Q: What chemical problem does this site pose for a binder?

A: It mixes exposed aromatic rings with many acidic side chains, so a binder must cover greasy surface while accommodating the charges around it. The target is a DUF4326 domain-containing protein from Alteripontixanthobacter maritimus, and the binder is a nanobody. All structures and binding effects here are predictions, with no binder made or tested.

Q: The target sequence is: MTDKQINTRPVRVQLSRKKGWRLPPNTASVARPHKWGNPFVLEWNERLRRFQVIRGGLVLHQCKDRFEAAHFAVSGFDNEIVGNLPVEELRGKNLACWCRLDQPCHADVLLELANPTPSIKAHGGAL

The starting nanobody is: DVQLQESGGGSVQAGGSLTLSCTASGLSFSRRTIGWYRQAPGKERELIATIGVTGGATYKDSVQGRFIITRDNTGDNTKSTVTLQMNRLKPEDTAVYYCNTHSRGSFGFTWGQGTRVTVSS

Structure prediction before any mutation:
């Protein structure tokens, strides 16, 4: 999924703590605590066996699994947060976050808004 | 609040296909991430596919490669359609299917009645 840094369309990059890993060129971190971070956070609750979506200390959703919780966190970001961000500053940059590339991530919202494409009908593939 | 309407359910033999539609009235539907959920008898509702504003899609492993979520952004923003194409259906896909999104400033919605899909062996 992740292309080398020469791709003409910016992509998501997954941050890593592995020794020797470094942020690729032309890449910005959008993970918390950067201003681009998603304030809707996911936490596993072992007692309830649920992923919780939390903002400002308040539990907003109890979710069956991480995929659903990530979806709600991204939806909250899209609906309540991103409209107040200067997303044009991210144009042309790859965006890095801790999220696995096969999970919903607020970085996808930022990529889409910062790098608008000509009208393209989507047919359920990876973008 | 957004009012959602699911349609396109029915009965089909294993291996068959169905197309579900999600429509809503309200200015902001086309500007939101949409999720398709299903609830099999006796089980919890689960999210199985999502589509973003510009068409980026993600899928649960159980439907990846068989289901395709799309949206039509060619019309007026006041009425939008999100479609779930379900191919190579299996009996375990039998469920009531729902779509959902989140209003600005809230995560909670009243779920619709859904559309029933029955897949027989």
């Amino acid at each position: 999924m992740t292309d080398k840094q020469i791709n003409t369309r910016p992509v998501r990059v997954q941050l890593s703590r592995k020794k020797g890993w470094r942020l690729p060129p032309n890449t910005a971190s959008v993970a918390r605590p950067h201003k681009w971070g998603n304030p809707f956070v996911l936490e596993w609750n072992e007692r309830l066996r649920r992923f919780q979506v939390i903002r400002g200390g308040l539990v907003l959703h109890q979710c069956k699994d991480r995929f659903e919780a990530a979806h709600f966190a991204v939806s909250g970001f899209d609906n309540e947060i991103v409209g107040n961000l200067p997303v044009e500053e991210l144009r042309g940059k790859n965006l890095a976050c801790w999220c696995r590339l096969d999970q919903p991530c607020h970085a996808d919202v930022l990529l889409e808004l910062a790098n608008p494409t000509p009208s393209i009908k989507a047919h359920g593939g990876a973008l | 609040d957004v009012q959602l309407q699911e349609s396109g359910g029915g009965s089909v033999q294993a291996g068959g296909s169905l197309t579900l539609s999600c429509t809503a009235s309200g200015l902001s539907f086309s500007r939101r991430t949409i999720g398709w959920y299903r609830q099999a008898p006796g089980k919890e509702r689960e999210l199985i596919a999502t589509i973003g504003v510009t068409g980026g899609a993600t899928y649960k492993d159980s439907v990846q490669g068989r289901f395709i979520i799309t949206r039509d952004n060619t019309g007026d923003n006041t009425k939008s359609t999100v479609t779930l194409q379900m191919n190579r259906l299996k009996p375990e896909d039998t469920a009531v299917y729902y779509c959902n999104t989140h209003s600005r400033g809230s995560f909670g919605f009243t779920w619709g009645q859904g559309t029933r899909v029955t897949v027989s062996s």

How do they meet?

A: Numbering runs sequentially along each chain, without an antibody scheme. The binder's L47, T50 and H102 cover a helix bearing the target's F67, H71 and F72, while framework residues E44 and K60 form salt bridges with the target's R50 and D65. Each trial edits the template, meaning the best design so far.

Q: What do T54S and F107V do in the first trial?

A: Predicted binding is about the same. In CDR2, S54 still touches the target's E112 but loses threonine's hydrogen bond to it. In CDR3, valine gives up phenylalanine's contacts with the target's F40, L60, H61, F72 and G76, and binder T33 loses its bond to D78. The contacts don't explain why this costs so little.

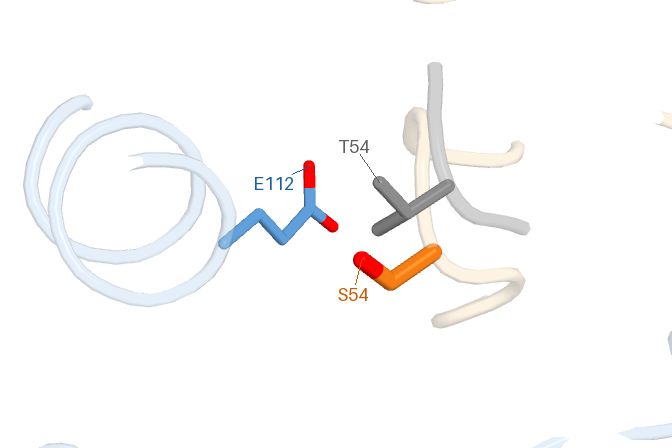
T54S beside the target's E112, with the old side chain gray, the new one orange and target residues blue. Dashes in these pictures mark polar contacts in a single prediction; the description keeps to bonds found in a majority of the models.

Q: What about T33P with S103D?

A: Computed binding goes down, and the binder has no reliable placement. T33 in CDR1 rests on the target's H71 and hydrogen-bonds to D78, while S103 in CDR3 grazes N79. Proline removes a hydroxyl and a backbone NH, and aspartate adds charge near an acidic surface; either could be responsible.

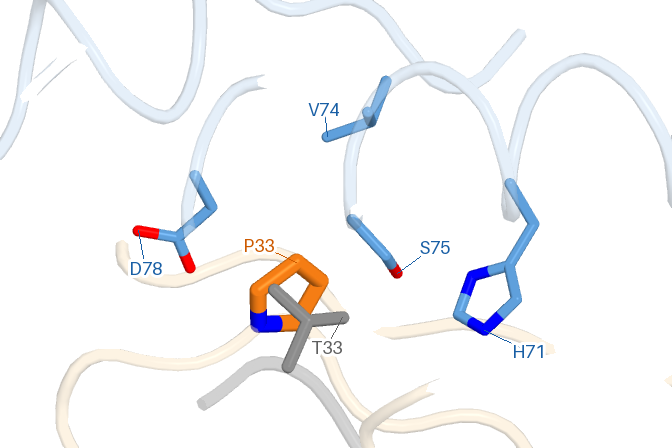
T33P with the target's H71, V74, S75 and D78.

Q: And H102N, in CDR3?

A: Computed binding hardly moves. Histidine lies against the target's F72 and S75, with a backbone hydrogen bond to N79. Asparagine keeps F72 and instead touches and hydrogen-bonds to H71, apparently an even trade.

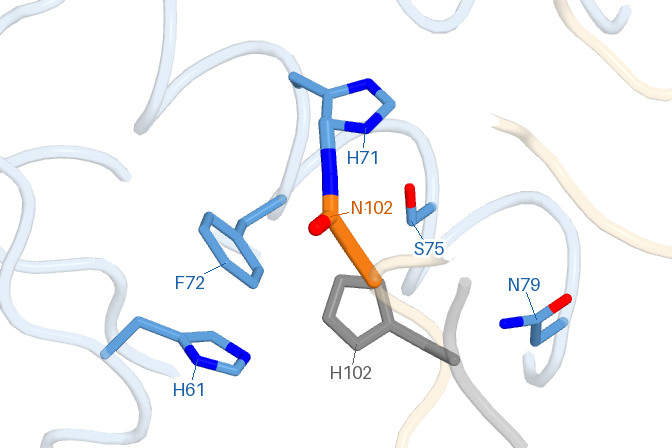
H102N with the target's H61, H71, F72, S75 and N79.

Q: How do G35E and G56S fare?

A: The nanobody is far less likely to bind, by the model, and finds no dependable position. G35 in CDR1 just reaches the target's H71, and G56 in CDR2 has no lasting contact. Glutamate may crowd the helix, though serine could also disturb its own loop.

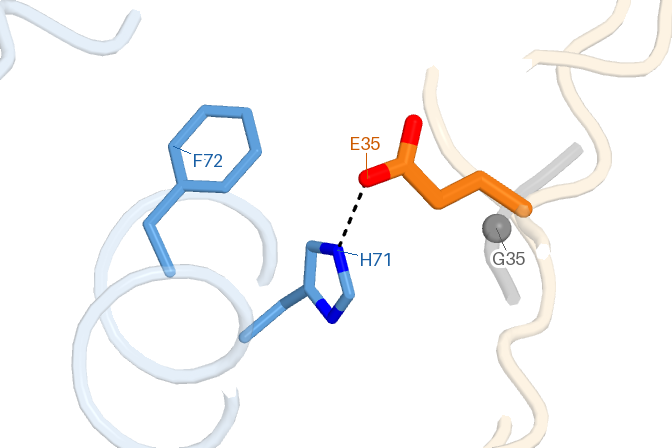
G35E near the target's H71 and F72.

Q: What happens with G105Y?

A: Predicted binding is much weaker. This CDR3 glycine only brushes the target's E80, and with tyrosine the complex becomes uncertain. A large ring may not fit the shape the loop needs.

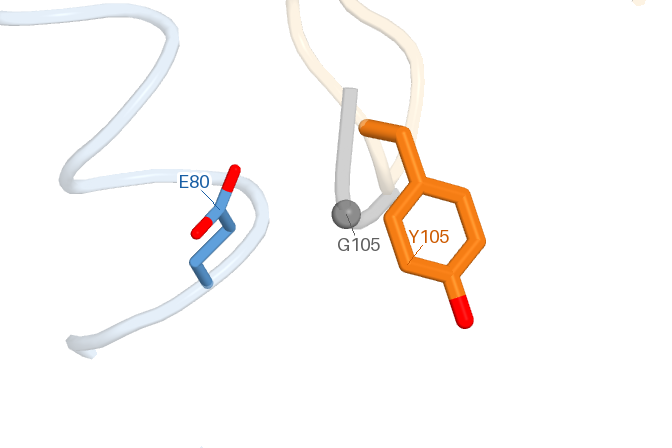
G105Y laid onto the earlier design's pose, near the target's E80.

Q: And A57Y together with G105A?

A: Computed binding goes down. A57 in CDR2 has no consistent partner, G105 skims the target's E80, and the variant cannot be placed with confidence. The contacts single out neither edit.

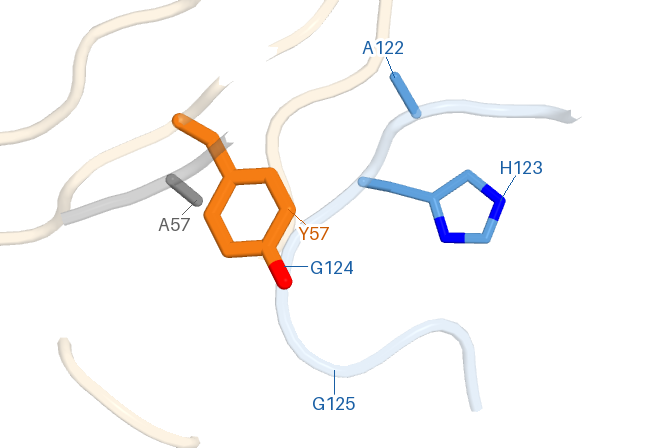
A57Y with the target's A122, H123, G124 and G125.

Q: What comes of G35Y with G105D?

A: Computed binding drops sharply, again without a trustworthy arrangement. The glycines lie at the edge of the target's H71 and E80, respectively. Tyrosine might crowd the first and aspartate might repel the second, but the effects cannot be separated.

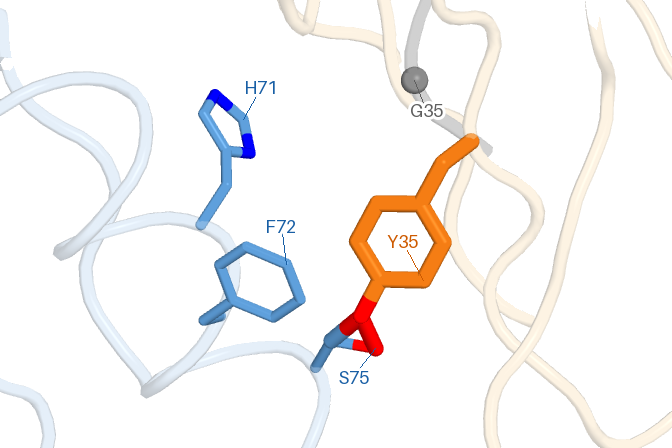
G35Y with the target's H71, F72 and S75.

Q: What does S106D do in CDR3?

A: Predicted binding is essentially unchanged. Serine has no regular contact, and aspartate only grazes the target's N79. The binder shifts: its H102 gains a hydrogen bond to N79 and leaves F72, which its F109 now covers. These changes seem to balance.

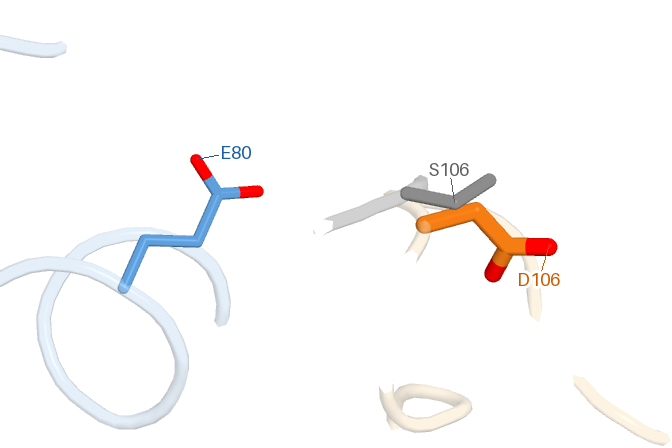
S106D near the target's E80.

Q: What about T58R, in CDR2?

A: The nanobody is about as likely to bind, by the model, so the starting design remains the template. Threonine touches only the target's F67. Arginine also reaches Q103 and P104, hydrogen-bonds to the L101 backbone and forms a salt bridge with D108. However, it comes close to the target's positive R12, which may cancel those gains.

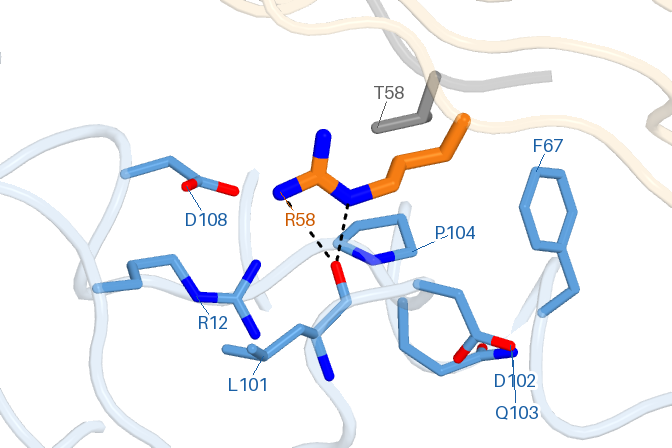
T58R among the target's R12, F67, L101, D102, Q103, P104 and D108.

Q: And T58F?

A: Predicted binding is stronger, and this becomes the template. Phenylalanine keeps the target's F67 and spreads over D102, Q103 and P104, probably burying surface without bringing a charge between R12 and D108. Elsewhere, binder F109 gains contact with F72, while T33 loses its hydrogen bond to D78.

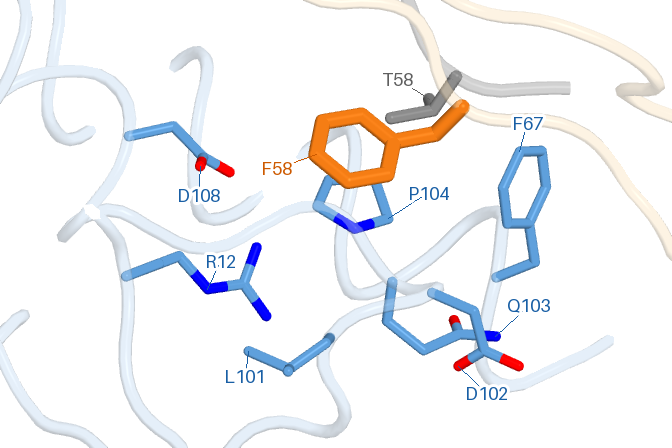
T58F among the target's R12, F67, L101, D102, Q103, P104 and D108.

Q: What follows from F58D?

A: Computed binding falls steeply. Aspartate still meets the target's F67, D102 and Q103, but loses P104 and puts negative charge near D108. Binder R32, T33 and F109 also lose contacts, although F107 gains some. Repulsion and the missing ring are both plausible causes.

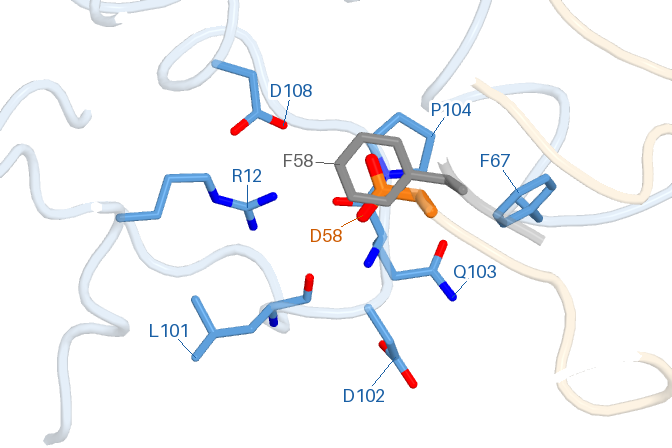
F58D among the target's R12, F67, L101, D102, Q103, P104 and D108.

Q: How does G105S fare?

A: Predicted binding is much stronger, and S105 joins F58 in the template. Glycine brushes the target's E80, yet serine has no persistent contact, so the effect looks indirect. Binder T33 moves from H71 to S75 and gains a backbone hydrogen bond to D78, while framework Y37 bonds to E68. Serine may favor a useful loop shape, though the contacts don't show how.

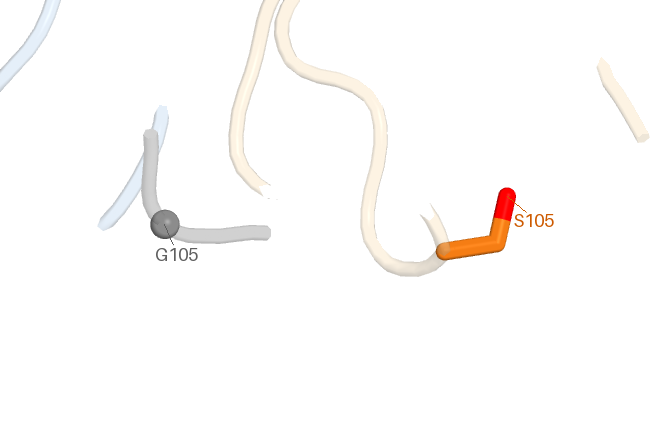
G105S, with the old binder laid onto the new pose and no target residue close enough to draw.

Q: What about R32L with T54S?

A: There is little change in predicted binding, and neither edit is kept. In CDR1, leucine retains arginine's contact with the target's N79 but cannot hydrogen-bond to it. Binder R104 gains a bond to N79, perhaps compensating. S54 touches E112 as threonine does.

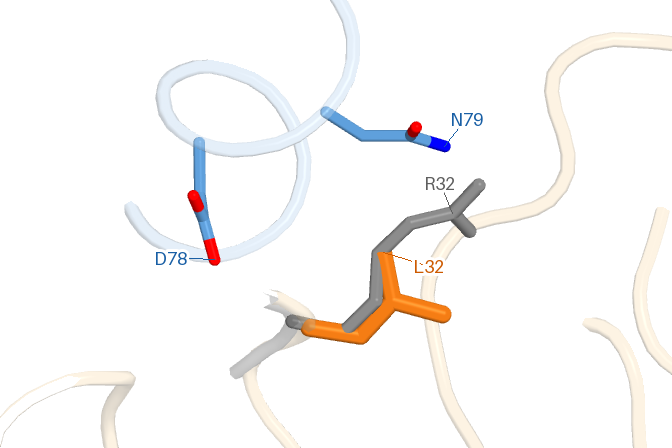
R32L beside the target's D78 and N79.

Q: And R32Y?

A: Predicted binding is weaker. Where arginine leans on and bonds to the target's N79, tyrosine only skims D78 and N79, and binder H102 loses a hydrogen bond to N79 too. Since leucine is tolerated alongside T54S, fit may matter more here than charge.

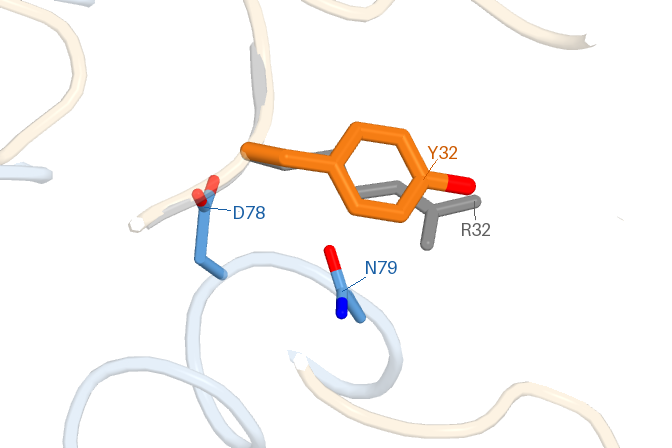
R32Y beside the target's D78 and N79.

Q: What do T33P and R104P do together?

A: They make the nanobody far less likely to bind, by the model. P33 keeps the target's S75 but loses threonine's hydrogen bonds to D78. R104 in CDR3 lies along N79 and E80, bonding to the N79 backbone; proline instead meets F40, L60, F72 and G76, with a backbone bond to H61. The binder shifts, its R32 and Y37 lose hydrogen bonds, and its D61 nears the target's like-charged D102. Either proline could drive this.

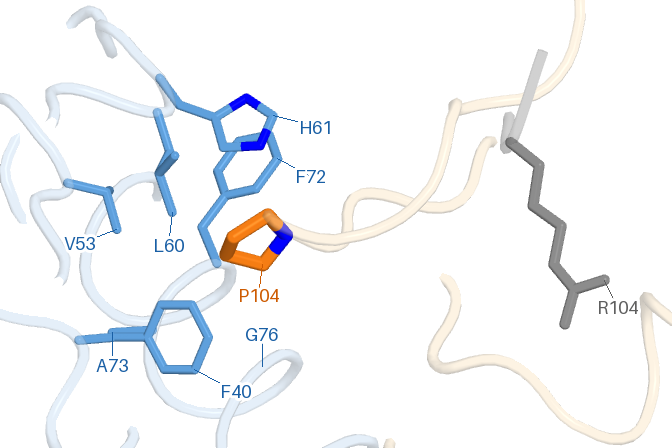
R104P, with the old binder laid onto the new pose, among the target's F40, V53, L60, H61, F72, A73 and G76.

Q: And T54S with F107G?

A: Computed binding goes up, and both edits enter the template. S54 stays against the target's E112. F107 by now only grazes L60, and glycine lightly meets L60 and F72, so little is sacrificed. Binder V53 gains contact with D78 and V109. A subtle repositioning may help, but neither edit is tested alone.

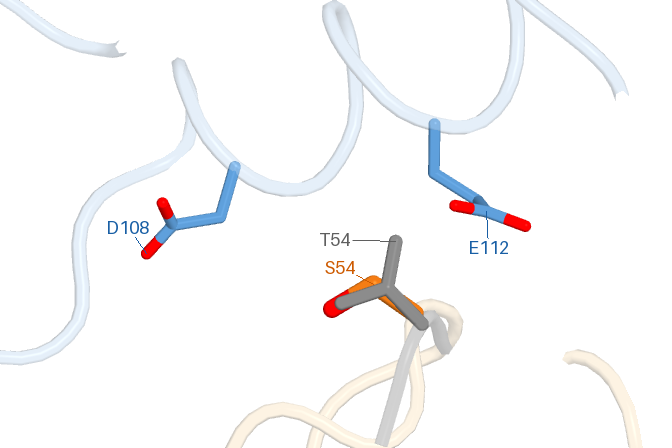
T54S with the target's D108 and E112.

Q: Which design is best overall?

A: The one carrying T54S, T58F, G105S and F107G. Its predicted binding is much stronger than that of the start, and its interface is modelled with confidence.

Its sequence is: DVQLQESGGGSVQAGGSLTLSCTASGLSFSRRTIGWYRQAPGKERELIATIGVSGGAFYKDSVQGRFIITRDNTGDNTKSTVTLQMNRLKPEDTAVYYCNTHSRSSGGFTWGQGTRVTVSS

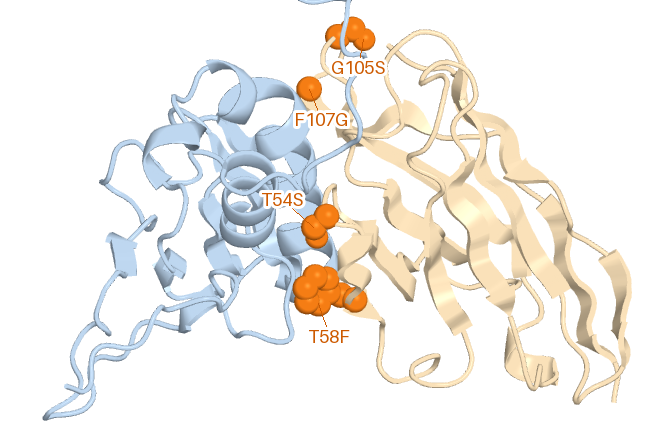
The final complex, with the target pale blue, the binder pale orange and side chains that differ from the start as orange spheres.

Q: What does this target want from a binder?

A: The predictions favor broad coverage of the target's F67, H71 and F72, supplied by binder Y37, L47, T50, H102 and F109. Around that core, binder R32, T33, H102 and R104 hydrogen-bond to the target's D78–E80 stretch, V53 and S54 meet E112, and E44 and K60 provide salt bridges. Several of these positions are never varied, so their roles rest on modelled contacts alone.

The clearest preferences are an uncharged aromatic ring at binder position 58, spanning the target's F67 and D102–P104, and serine at 105, which seems to act through the loop. Position 102 also accepts asparagine, and 107 needs no ring.

The predictions argue against aspartate at 58 and tyrosine at 32 or 105. Prolines at 33 and 104 and larger residues at 35 are also suspect, although they appear only in paired edits.